The target is a bacterial cytoplasmic protein, or possibly one domain of it: MSEAEGKEKLQMSMDPNNLYREDIFTDFKVGRIRQLTPVRVDGGPDKNRKLVFIGETQVRISTNDIIPVQCDIDARNLMEAIEKFPEAVHLQMDRMVKEAQELKRQSESRIIVPGK

The starting binder is a nanobody, numbered sequentially along its chain: QVQLVESGGGLVQPGGSLRLSCAASGSVFGLSIMGWYRQAPGKQRELVAHISPDGSTNYADSVKGRFTISRDNAKNTVYLQMNSLKPEDTAVYYCNEKIEWGFGDPSTPSRESDSWGQGTQVTVSS

Co-folded model of the target and the binder:
Amino acid sequence: MSEAEGKEKLQMSMDPNNLYREDIFTDFKVGRIRQLTPVRVDGGPDKNRKLVFIGETQVRISTNDIIPVQCDIDARNLMEAIEKFPEAVHLQMDRMVKEAQELKRQSESRIIVPGK
Amino acid sequence: QVQLVESGGGLVQPGGSLRLSCAASGSVFGLSIMGWYRQAPGKQRELVAHISPDGSTNYADSVKGRFTISRDNAKNTVYLQMNSLKPEDTAVYYCNEKIEWGFGDPSTPSRESDSWGQGTQVTVSS
């Protein structure tokens, strides 16, 4: 009976069936694109899974505050990912702003102001 | 598509006050530096005031103490309260939105996306 820990442990085991080779592309201006190429455990290509593209940039919101922006780009190749990068990033920025606005609205509690 | 719509301009006597509003739509307003610029006939467009996403403000010397910029991120609106107006304040006032993005370290230049409103006329005259 005592063999069960009952607590979750930190999962650090890498899944050999979900490996990717990552290539990072940047123009040193707008951001970077991470191309994830699926591979088998021997490092050879895994043609049963599709490429994954992730777009990344940063937005400066104050002198000391930079926020990262990361989003999936629905693309089949690097050129398509480059073409879609501006829209994908913009949509992610919009989601981040809308989410932040909703959290602020919820956190603004109903404060009872004493009457005058 | 970002759209900026100014309102609140008009004719006012010297010493009077006006409040300009700029409503933004299609914008990531919460990440934007918002600003008011003005342009008098025959002159270059000049910065009046801007306000960062965190609320930090900056004013042109000619308007310090008389003008106040503010923002309401819940309404995607920026305001310019103009007090103690002078004839030299007569201009078309433009709302501006800037987003600084990209790799923002010293070795990688940031990019800016600029959007401008159509402007609202402010006339200060006896």

All structures and binding outcomes here are computed predictions, with no measurements behind them.

## Step 1: CDR1 and CDR3

Mutating the binder's leucine 31 to asparagine and arginine 111 to tyrosine is predicted to lower binding. Neither the starting nanobody nor this variant docks convincingly, so no contacts explain the drop.

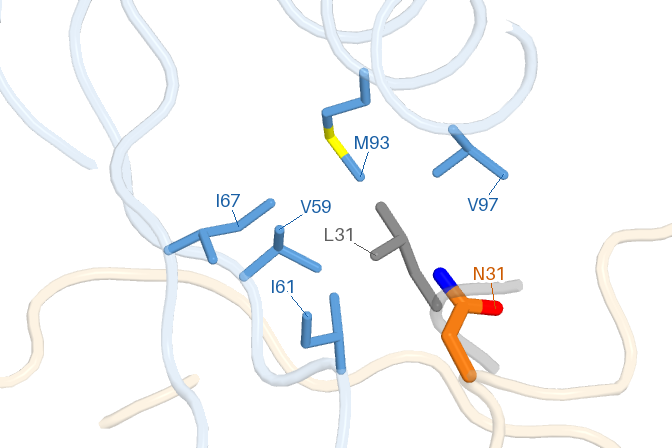
Leucine 31 to asparagine near target Val59, Ile67 and Met93, with the old side chain gray, the new one orange and target residues blue. Here and below, any dashes link polar atoms that lie close in one sampled model; a bond that most other predictions lack is treated as absent in the text.

## Step 2: CDR2

The binder bearing proline 53 to threonine and aspartate 54 to glycine is expected to stick worse than the parent sequence, still the starting design. Both mutations add backbone freedom, but without a reliable pose the cause is unknown.

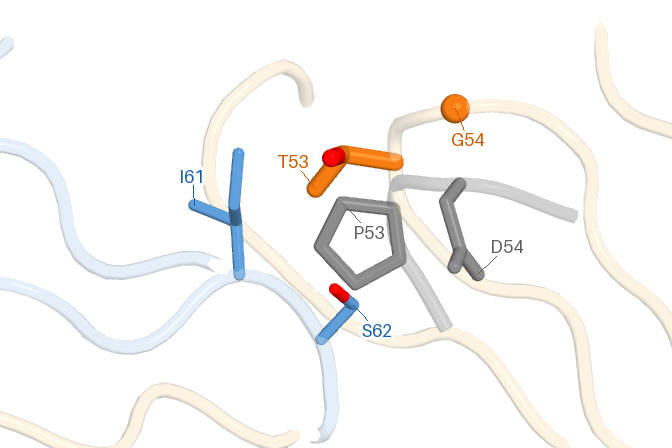
Proline 53 to threonine and aspartate 54 to glycine, with target Ile61 and Ser62.

## Step 3: CDR3

With glycine 102 to glutamine and glycine 104 to aspartate, the prediction is weaker binding. Docking remains uncertain, though the loop may need bends that glycine makes most easily.

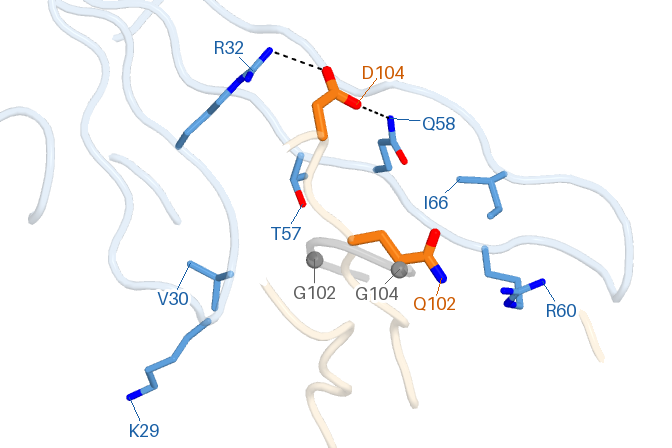
Glycine 102 to glutamine and glycine 104 to aspartate, with target Lys29, Thr57 and Gln58.

## Step 4: CDR2 and CDR3

Proline 53 to asparagine with arginine 111 to methionine leaves predicted binding about as tight as before. There is still no dependable pose, and the parent sequence stays.

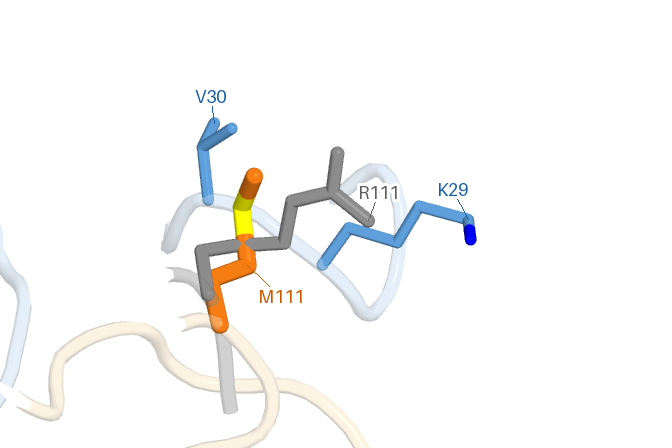
Arginine 111 to methionine, with target Lys29 and Val30.

## Step 5: CDR3

Modelling places glutamate 100 to tyrosine with glycine 102 to aspartate below the parent sequence. The pair shifts a negative charge along the loop and removes a glycine, but no trustworthy contacts show which matters.

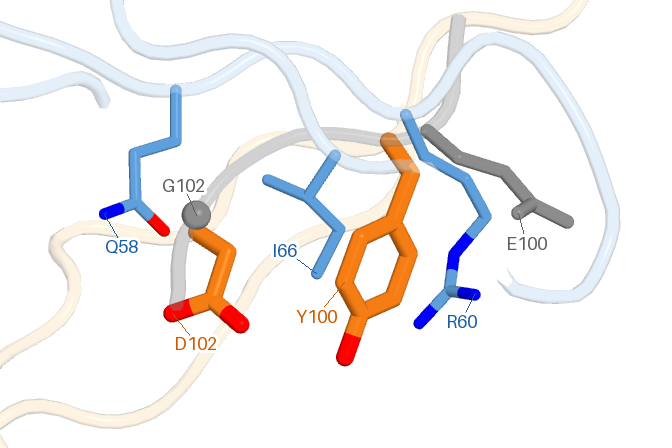
Glutamate 100 to tyrosine and glycine 102 to aspartate near target Gln58 and Arg60, with the old binder laid onto the new pose.

## Step 6: All three CDRs

Introducing leucine 31 to alanine, aspartate 54 to threonine and tryptophan 101 to valine is predicted to reduce binding. Two hydrophobic side chains shrink, possibly costing packing, although the pose is again unresolved.

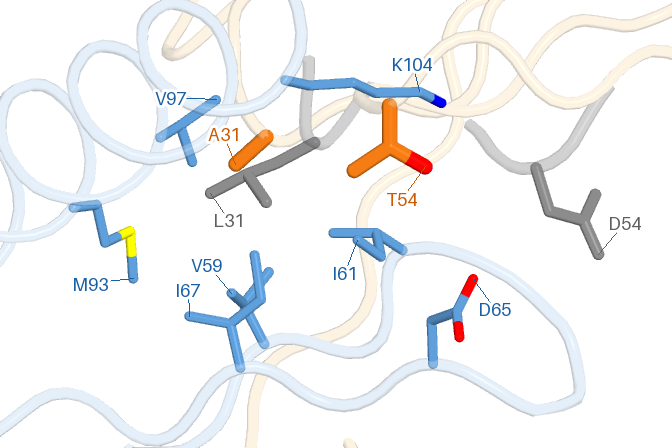
Leucine 31 to alanine and aspartate 54 to threonine, with target Val59, Ile61 and Met93.

## Step 7: CDR3

The binder bearing threonine 108 to tryptophan and arginine 111 to serine is expected to stick better, and becomes the parent sequence. A credible pose now emerges, in which Ser111 hydrogen-bonds to the backbone of Lys29 in a target loop, while Trp108 has no consistent contact. A short, uncharged residue may fit beside that lysine better than arginine, but the two mutations are not tested separately.

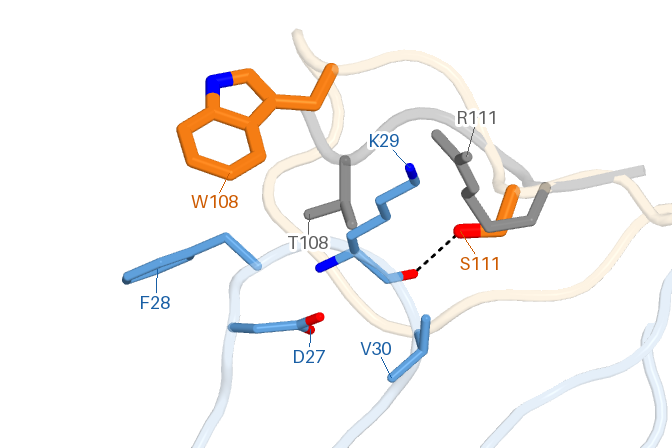
Threonine 108 to tryptophan and arginine 111 to serine, with target Phe28, Lys29 and Val30.

## Step 8: CDR3

Glutamate 100 to tryptophan with glycine 104 to histidine is predicted to weaken binding. In the parent sequence, Glu100 lies against Arg60 on a target strand, making a salt bridge and a backbone hydrogen bond, while Gly104 grazes target Phe28. The variant no longer docks reliably. Tryptophan cannot keep the charge pair, a plausible cost also for the tyrosine in step 5.

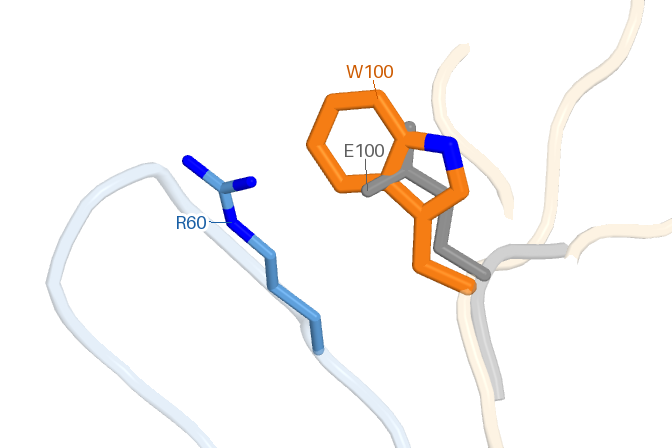
Glutamate 100 to tryptophan, with target Arg60.

## Step 9: CDR3

Phenylalanine 103 to tryptophan with proline 106 to tryptophan gives a tighter predicted binder, and both carry forward. Trp103 retains phenylalanine's backbone hydrogen bond to target Lys29 and its packing against Gly31, Arg32 and Gln58, and also reaches Glu56 and Thr57. Where Pro106 had no lasting contact, Trp106 covers target Gln58, Val59, Arg60 and Ile66. Broad rings probably suit these strands by covering the aliphatic stems of polar side chains. Elsewhere, binder Trp108 gains target Lys29, and binder Leu31 loses target Val59.

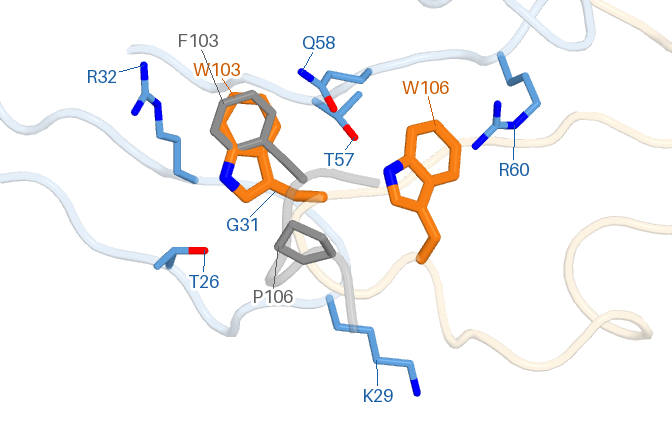
Phenylalanine 103 and proline 106 to tryptophan, with target Arg32, Gln58 and Arg60.

## Step 10: CDR1 and CDR3

Modelling puts valine 28 to proline with glycine 102 to serine far below the parent sequence, with no convincing pose. Val28 previously rests on Met93 of the target helix, and the Gly102 backbone hydrogen-bonds to target Thr57 and Gln58. Proline may distort CDR1, and a side chain at 102 may disturb the backbone pairing, consistent with steps 3 and 5.

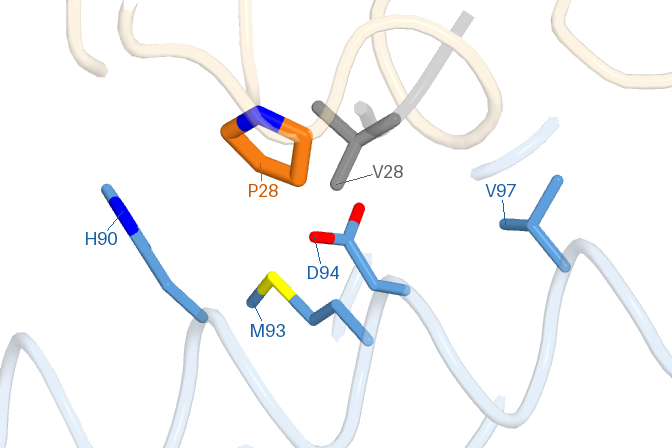
Valine 28 to proline, with target His90 and Met93.

## Step 11: CDR3

Introducing tryptophan 103 to glycine and glycine 104 to leucine sharply lowers predicted binding, and docking becomes uncertain. Gly103 has no ring to spread over target Gly31, Arg32 and Glu56 to Gln58. Leucine also adds bulk where Gly104 only brushed target Phe28, perhaps crowding the loop.

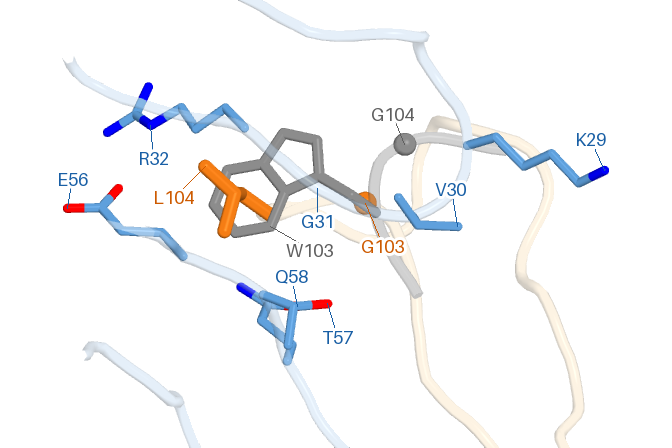
Tryptophan 103 to glycine and glycine 104 to leucine, with target Gly31, Arg32 and Gln58.

## Step 12: CDR3

The binder bearing tryptophan 101 to phenylalanine and proline 109 to glycine is expected to stick better, and becomes the parent sequence. Phe101 keeps target Thr57, Val59 and Met93, between strand and helix, but gives up Val30. Gly109 skims target Lys29, where proline had no steady contact.

Binder Leu31 gains target Ile67, and the Gly104 backbone bonds to target Gln58. Meanwhile, binder Gly102 loses its bond to target Thr57, and Trp106 leaves target Val59. These trades do not clearly explain the gain, though a smaller ring and freer backbone may let CDR3 settle better.

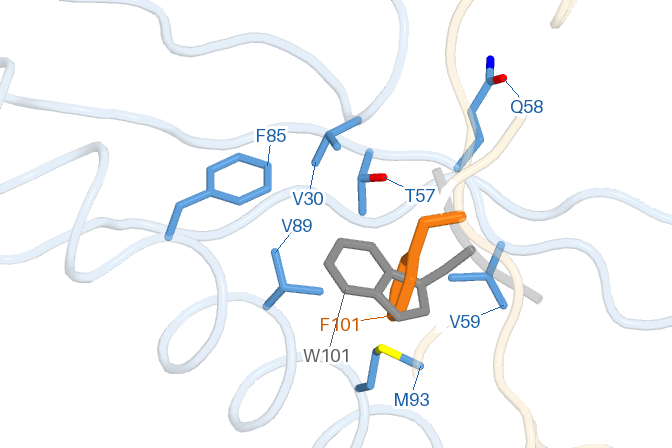
Tryptophan 101 to phenylalanine, with target Val30, Thr57, Val59 and Met93.

## Step 13: CDR3

With isoleucine 99 to arginine and serine 110 to threonine, predicted binding is much weaker and no reliable pose remains. Ile99 previously packs against target Met93, whereas Ser110 hardly reaches target Lys29. Placing a charge against the hydrophobic methionine is the likelier cause.

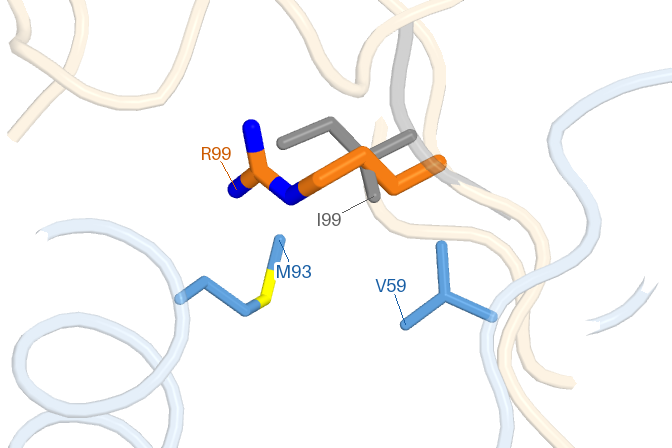
Isoleucine 99 to arginine, with target Val59 and Met93.

## Step 14: CDR2 and CDR3

Serine 52 to lysine, aspartate 54 to asparagine and phenylalanine 101 to aspartate together give a far looser predicted binder with no settled pose. Ser52 and Asp54 had only glancing contacts, with target Ile61 and Ser62 respectively. Phe101 sat against target Thr57, Val59 and Met93, so swapping its ring for a charge probably costs most.

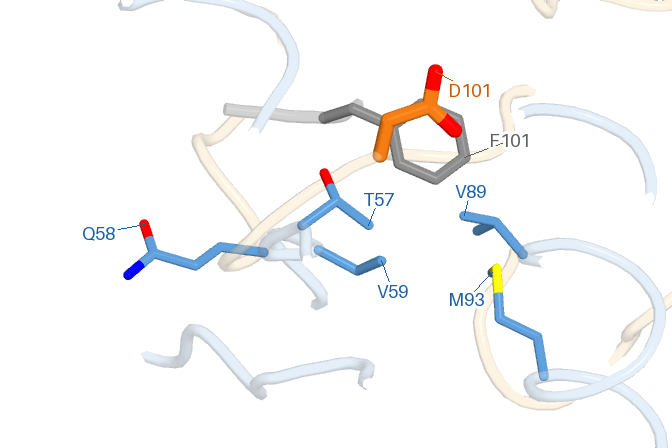
Phenylalanine 101 to aspartate near target Val59 and Met93, with the variant laid onto the earlier design's pose.

## Step 15: CDR1

Modelling places glycine 26 to threonine with serine 27 to asparagine about level with the parent sequence, which is retained. The old residues lightly touch target His90 and Asp94. Thr26 now packs against His90, and Asn27 against Asp94 and Lys98, but extra contact with this polar patch apparently adds little.

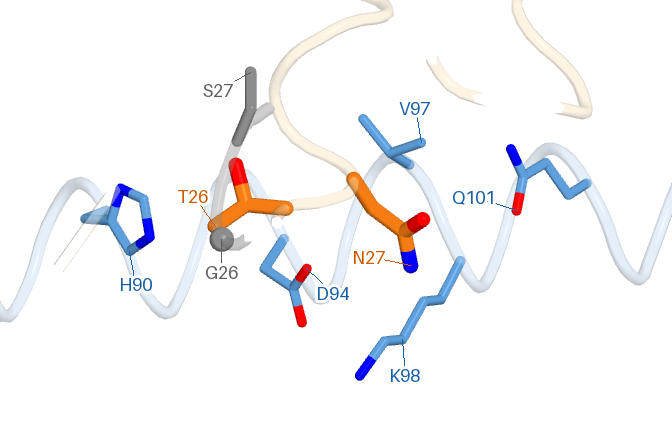
Glycine 26 to threonine and serine 27 to asparagine near target His90, Asp94 and Lys98, with the old binder laid onto the new pose.

## Step 16: CDR1 and CDR3

Introducing glycine 30 to isoleucine, leucine 31 to phenylalanine and serine 111 to valine is predicted to raise binding, and all three are kept. Ile30 reaches Val97 on the target helix, where glycine had no stable contact. Phe31 holds leucine's contacts with target Ile67, Met93 and Val97 and adds Val59. Val111 packs against target Lys29 and Val30, which serine by now only grazes.

Binder Phe101 also gains target Val89, and Gly102 recovers its bond to target Thr57. Fuller hydrophobic packing is a plausible reason, and fits the losses seen with asparagine or alanine at 31.

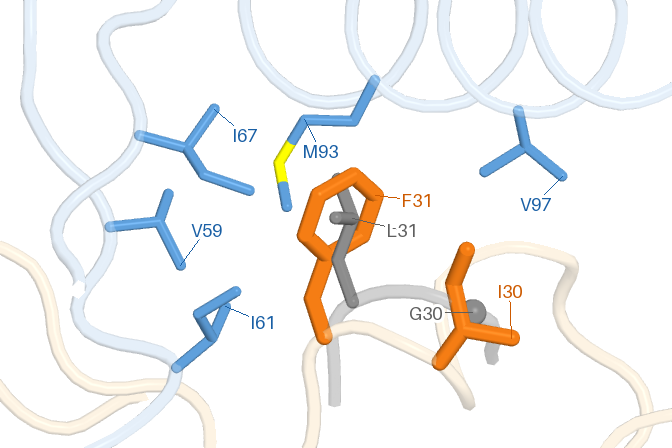
Glycine 30 to isoleucine and leucine 31 to phenylalanine, with target Val59, Ile67, Met93 and Val97.

## What the predictions favor

The best design combines steps 7, 9, 12 and 16, docks confidently and is predicted to bind far better than the start: QVQLVESGGGLVQPGGSLRLSCAASGSVFIFSIMGWYRQAPGKQRELVAHISPDGSTNYADSVKGRFTISRDNAKNTVYLQMNSLKPEDTAVYYCNEKIEFGWGDWSWGSVESDSWGQGTQVTVSS

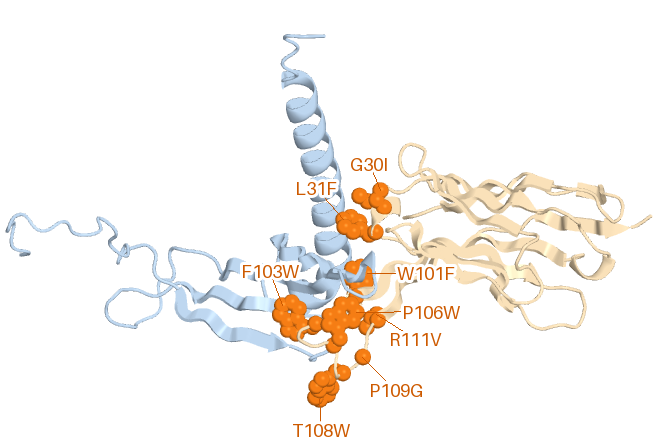
The final complex, with the target pale blue, the binder pale orange and side chains that differ from the start as orange spheres.

The predictions favor hydrophobic binder residues (Val28, Ile30, Phe31, Ile99 and Phe101) over the patch formed by target Val59, Ile67, Val89, Met93 and Val97. Along the target strand, they favor binder Glu100 paired with target Arg60, and glycines at 102 and 104 whose backbones bond to target Thr57 and Gln58. Large aromatics suit binder positions 103 and 106, covering the target around Arg32, Gln58 and Ile66. Binder Trp108 and the compact, uncharged Val111 meet the target loop from Phe28 to Val30.

The changes to avoid are charges at binder 99 or 101, small or polar residues at 31, proline at 28, side chains at 102 or 104, and loss of Glu100 or the ring at 103. Each is tested only alongside other mutations, so these preferences are inferred.